Engineer: The starting design is this nanobody: QVQLQESGGGLVQPGGSLRLSCAASGFTEGVLILSWVRQAPGEGREWVSAINYDGRYTYYADSVKGRFTIARDNVKNTLYLLMDSLKSDDTAVYYCARLYFIPEGNSFPAIWGQGTQVTVSS

Its target is a FAS1-like dehydratase domain-containing protein from Pseudomonadota: MLDRAAIGRVLPPVTATVERGRLRFFLNAIGETSPIHHDTAAAQAAGYRDCPIPPTYLFCLRMLDAPEPYALLDELGVDLGTVLHGEQSFTYHQPVVAGDEIRFIGRIADIFDRKGGALEFLVEEIRVERVSDGAHVADVRQVTVIRNPVAGGAA

Structure prediction before any mutation:
């Protein structure tokens, strides 16, 4: 069972850069062909500073660029093999574009259980800031689902 | 209930070769991107290589281009990283990762293996 005292804990920041090569690979992988995501001039004509990221790309950056992506789960004593599923939601306040450096500032917003403790839910709320000017560009809510094993087994 | 297991790491001399494997158990439905990421002691994670679900698009970091090859076997549900001309700078724990995407804005998290150690030293 996760320690409820962890609710409200502020997590170490993670910084990432929106690099064009990685962004282009991701766009191709998801089948996103719109010129606003691929071509700077097209993006600028549409009113963006540069090519905007697709909505879910923040998750990719946070997980792949974090120096210790499992640090929270390790501190909470969570075996990665018990992680079943997660949900994410993204709220953008300003576009995030190619070349931006962004900072993820997370906190544990909630911990709760279902099915008599058989399933636990870890809720993180992440504030996303642009490093260049400190602007609050997005919020991410991430829910991690953890399956608790049957107690008392020797294995 | 998807699990990833990396294997194939080990100790090799500079100039040597290794093949890393990542076997996935469970369903492959919704898998969009398969990748290899490495982390050396005291350093951040580095995206080494990635491949999309049908193998049409690949990515290699500049540090490994021409030396590493990513491949997938959809029948065995296995991701490979063929590493040639290994250098001491390639010493790291190598992780495979799977990313899911659902068009309606719901997504599954990246699922990571526990990693396999590659050590390049004479």

How does the nanobody sit?

Analyst: Every structure and outcome here is a model's prediction, plausible but unmeasured. Numbering is sequential along each chain, with no antibody scheme. Binder I33, W47, A50, Y57 and Y59 surround F25 on a target helix. CDR3 covers target F59 and M63 and reaches the strand from H85 to Q88, while framework W112 rests against target L64 and Y70.

Engineer: Taking that as the incumbent, what is the net effect of A50L/N52W on binding?

Analyst: A predicted net loss. These CDR2 positions originally contact target F25 and A29, respectively, and the candidate cannot be placed reliably. Larger side chains may crowd the helix, but neither substitution can be blamed alone.

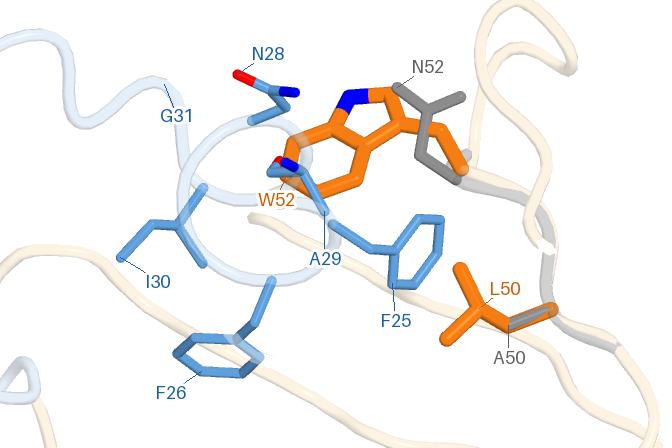
A50L/N52W laid onto the earlier pose near target F25 and A29, with old side chains gray, new ones orange and target residues blue. The close-ups each come from a single predicted structure, whose polar contacts are dashed; the discussion ignores those that don't recur across predictions.

Engineer: Would you label I33W/L99E a gain, a loss or neutral?

Analyst: A large predicted loss. In the incumbent, CDR1's I33 meets target F25, F26 and A29, and CDR3's L99 meets target F59. The candidate's placement is uncertain. Added bulk, a charge against this nonpolar surface, or both could be responsible.

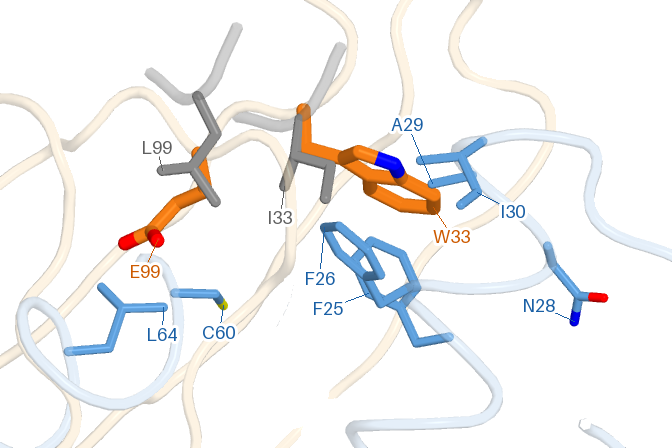
I33W/L99E laid onto the earlier pose near target F25, F26 and A29.

Engineer: Does F108L/A110F improve, impair or maintain binding?

Analyst: It is expected to improve binding, and becomes the incumbent. In CDR3, position 108 moves from target H85 to F59. Position 110, which contacted only target M63, adds F59, G86 and Q142. Backbone hydrogen bonds also join L108 to target Q88 and F110 to target G86. The pair may fill the hydrophobic surface better while aligning the loop with the strand.

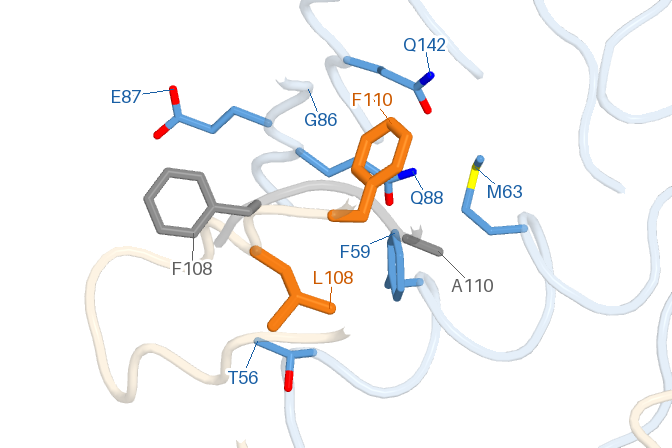
F108L/A110F with target F59, M63, G86 and Q88.

Engineer: Is the effect of P109G on affinity positive, negative or null?

Analyst: Positive, as modelled, so it carries forward. The incumbent's proline only grazes target G86, and glycine only grazes F59 and H85. However, the pose shifts: binder L99 gains target F26, I102 gains target H85, and S107 hydrogen-bonds to target G86's backbone. Glycine's flexibility probably lets its CDR3 neighbours settle.

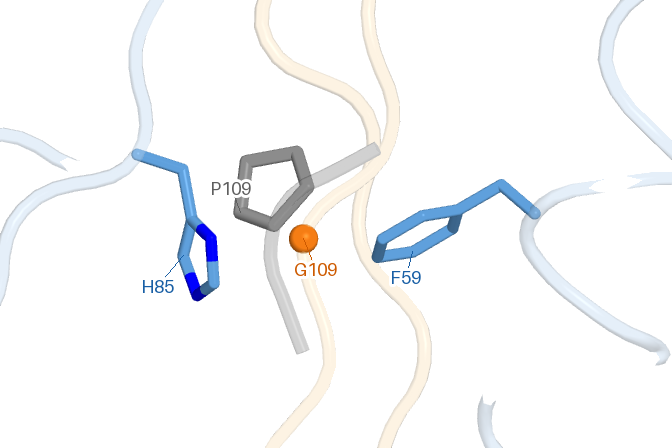
P109G near target F59 and H85, with the old binder laid onto the new pose.

Engineer: What net effect does I51F/T58F have?

Analyst: A computed loss in binding. Both CDR2 positions hardly reach target F25, before or after. Elsewhere, binder L99 loses target F59, and W112 loses its backbone hydrogen bond to target Y70. The added rings may disturb the binder's seating indirectly.

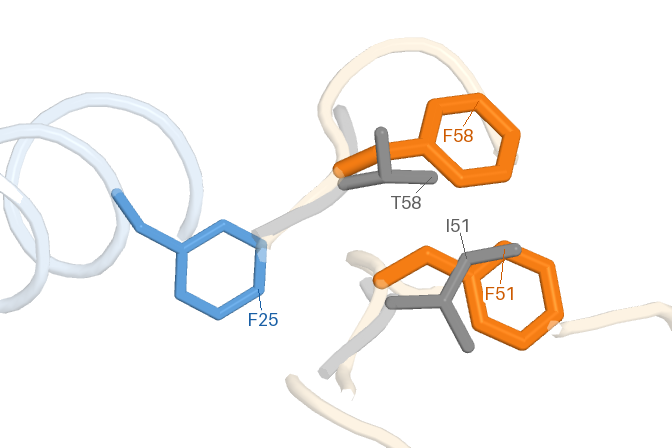
I51F/T58F with target F25.

Engineer: Gain, loss or neutral for I33Y?

Analyst: A predicted loss. This CDR1 isoleucine contacts target F25 and A29, whereas tyrosine keeps only F25. The site seems to suit a compact aliphatic group, which also fits the earlier candidate with tryptophan there.

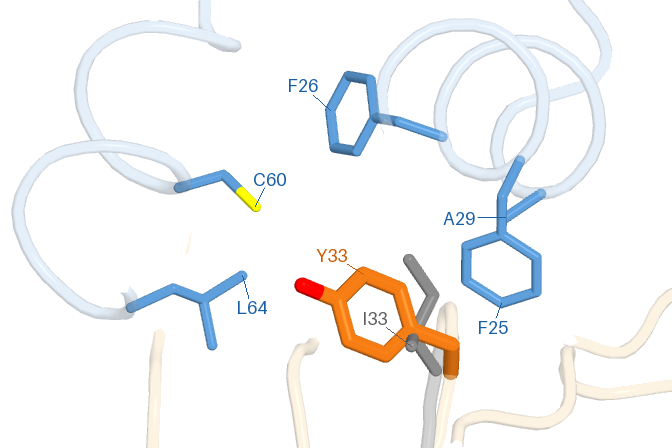
I33Y with target F25, F26 and A29.

Engineer: Would you expect G105F to improve, impair or maintain binding?

Analyst: I expect it to improve binding, and it joins the incumbent. Glycine at this CDR3 position merely brushes target Q88, while phenylalanine lies against H85 and E87. Binder S107 trades its packing on target Q88 for E87 and loses its bond to target G86, and binder I102 loses target H85. The ring's coverage of the strand apparently outweighs those losses.

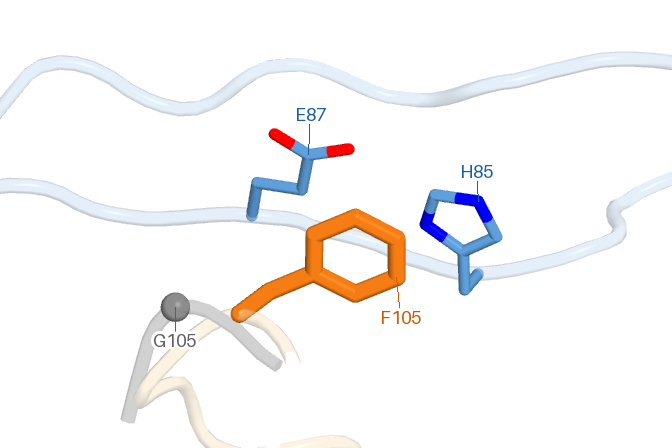
G105F with target H85 and E87.

Engineer: Is S107V positive, negative or null for affinity?

Analyst: Negative, by prediction. This CDR3 serine touches target E87 and hydrogen-bonds to the backbone of Q88. Valine touches both but has no hydroxyl to make that bond, and binder F105 loses target H85 and E87. A small polar residue seems better suited beside the strand.

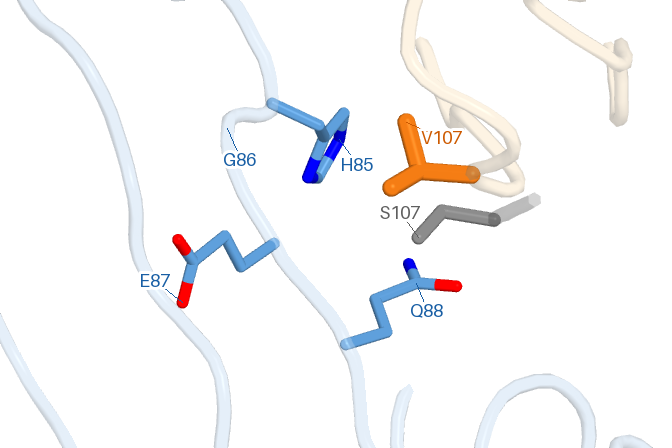
S107V with target H85, E87 and Q88.

Engineer: What is the net effect of altering the incumbent with G109F?

Analyst: A modelled loss in binding. Either residue only skims target F59. Binder I33 loses target F26 and S107 loses target E87, yet CDR3 gains contacts with target C60, H85 and G86, so contacts alone don't explain it. Since glycine outranks both proline and phenylalanine, backbone freedom may matter here.

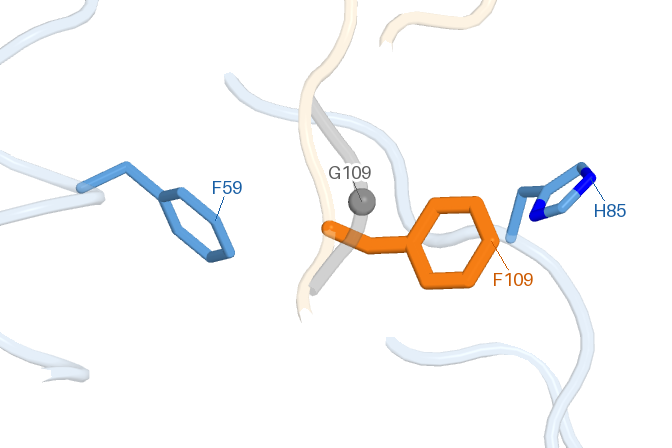
G109F with target F59 and H85.

Engineer: How would you label A50M: gain, loss or neutral?

Analyst: A predicted loss. Methionine still meets target F25 from CDR2, but framework W47 loses that ring. CDR3 contacts also rearrange, with F105 leaving target H85. The longer side chain may displace W47, in keeping with the crowding suspected for leucine here.

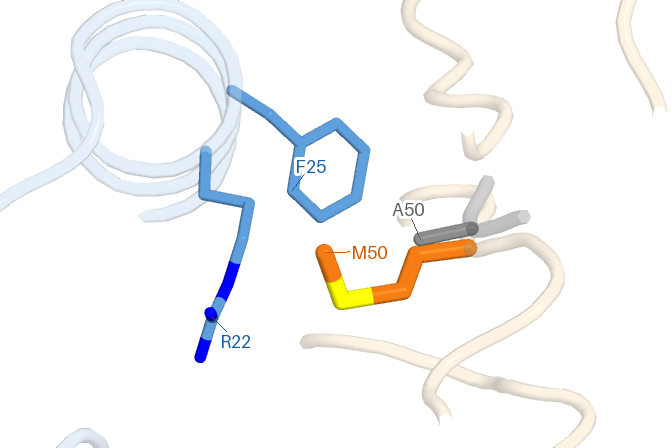
A50M with target R22 and F25.

Engineer: Does Y57W improve, impair or maintain binding?

Analyst: It is predicted to roughly maintain binding, so the incumbent stays. Either ring at this CDR2 position spans target F25 and N28. Binder F105 and S107 exchange some contacts along the target strand, with no evident net benefit.

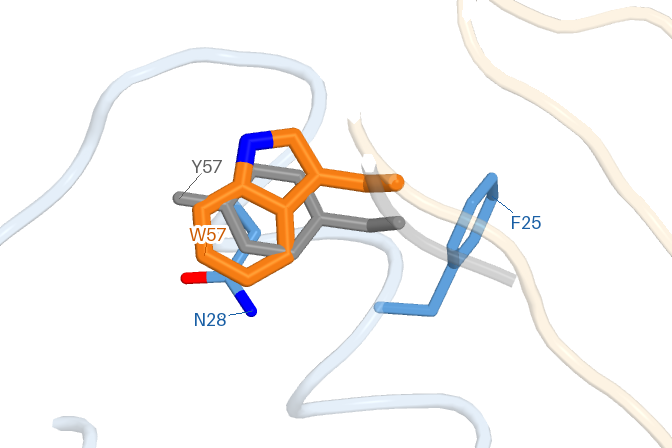
Y57W with target F25 and N28.

Engineer: Is the effect of F105R positive, negative or null?

Analyst: Strongly negative for predicted affinity. Arginine keeps contact with target E87 and forms a salt bridge to it, but gives up H85. Charge pairing probably repays too little of the cost of shedding water and losing the aromatic contact.

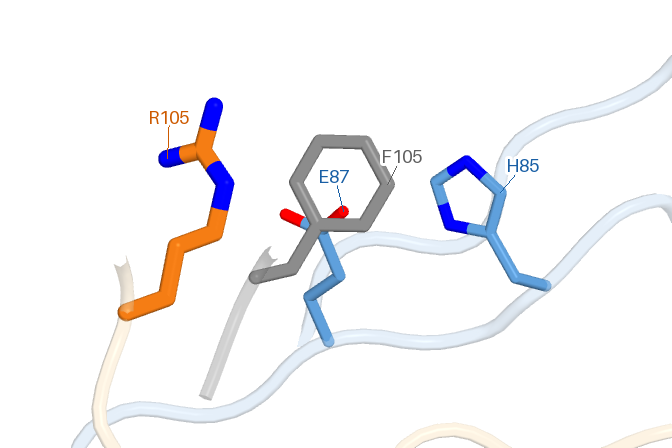
F105R with target H85 and E87.

Engineer: What is the net effect of L99D?

Analyst: A large loss in computed binding. Leucine nestles against target F26 and F59, whereas aspartate holds no lasting contact, and binder S107 loses its bond to target Q88. A carboxylate is probably costly beside those rings, which could also apply to the earlier glutamate here.

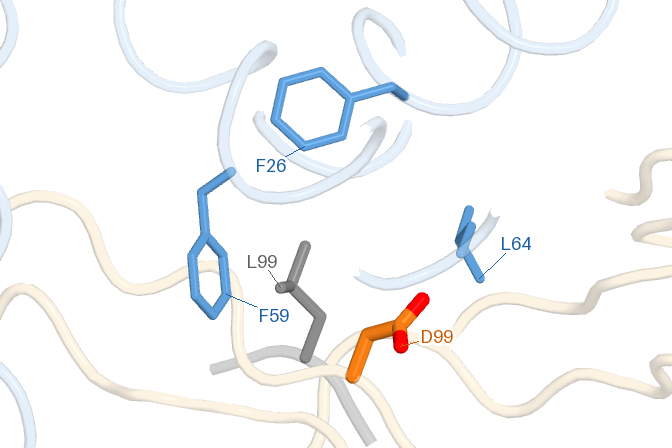
L99D with target F26, F59 and L64.

Engineer: Is I102V a gain, a loss or neutral?

Analyst: About neutral in the prediction, so isoleucine stays. It sits at the fringe of target H85 and G86, and valine just reaches H85. Binder S107 gains a bond to target G86's backbone but loses E87. The extra methyl group at this CDR3 position seems to contribute little.

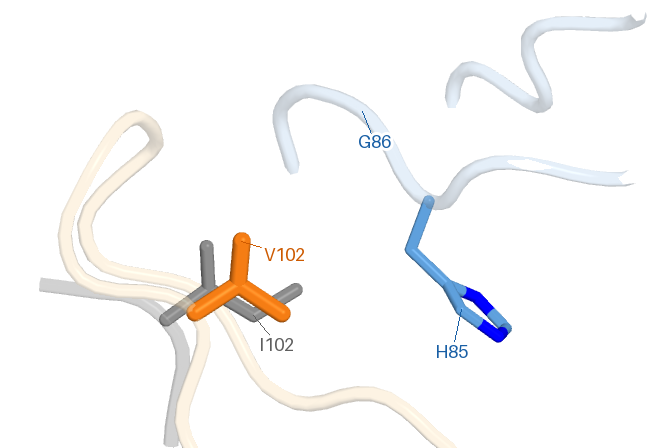
I102V with target H85 and G86.

Engineer: Would Y57A improve, impair or maintain binding?

Analyst: It is expected to impair binding. Alanine retains target F25 but no longer reaches N28. With tryptophan tolerated, the position appears to need a side chain large enough to span both.

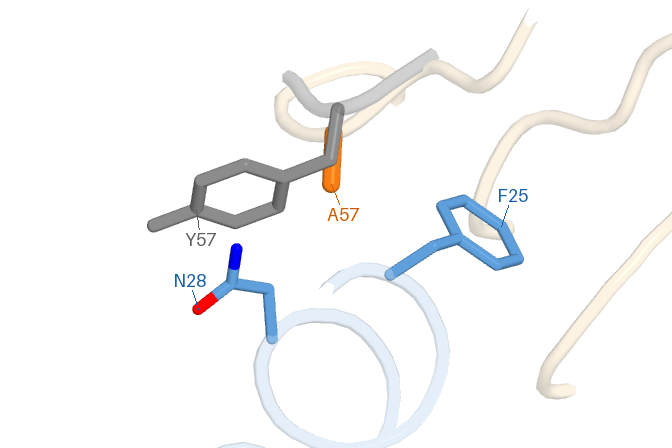
Y57A with target F25 and N28.

Engineer: Which candidate ranks highest overall?

Analyst: The one carrying G105F/F108L/P109G/A110F: QVQLQESGGGLVQPGGSLRLSCAASGFTEGVLILSWVRQAPGEGREWVSAINYDGRYTYYADSVKGRFTIARDNVKNTLYLLMDSLKSDDTAVYYCARLYFIPEFNSLGFIWGQGTQVTVSS

Its predicted binding is far better than the starting design's, though confidence in the modelled interface is only moderate.

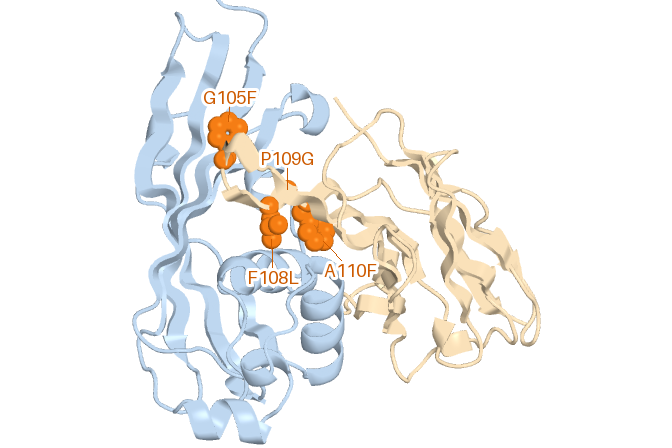
The whole final complex, with the target pale blue, the binder pale orange and the side chains that differ from the start as orange spheres.

Engineer: What does this target want from a binder?

Analyst: The predictions favor nonpolar coverage of its helices. Around target F25, that means a compact aliphatic residue at binder 33, a small one at 50 and an aromatic at 57, alongside binder W47 and Y59. Binder L99 bridges target F26 and F59. The L108/F110 pair covers target T56, F59, M63 and L64, and framework W112 extends that coverage to target Y70.

Along the target's H85 to Q88 strand, they favor an aromatic at binder 105, a small hydrogen-bonding residue at 107 and glycine at 109. They disfavor acidic residues at binder 99, arginine at 105 despite its salt bridge, valine at 107, trimming 57 to alanine, and extra bulk at 33, 50, 109 or the 51/58 pair.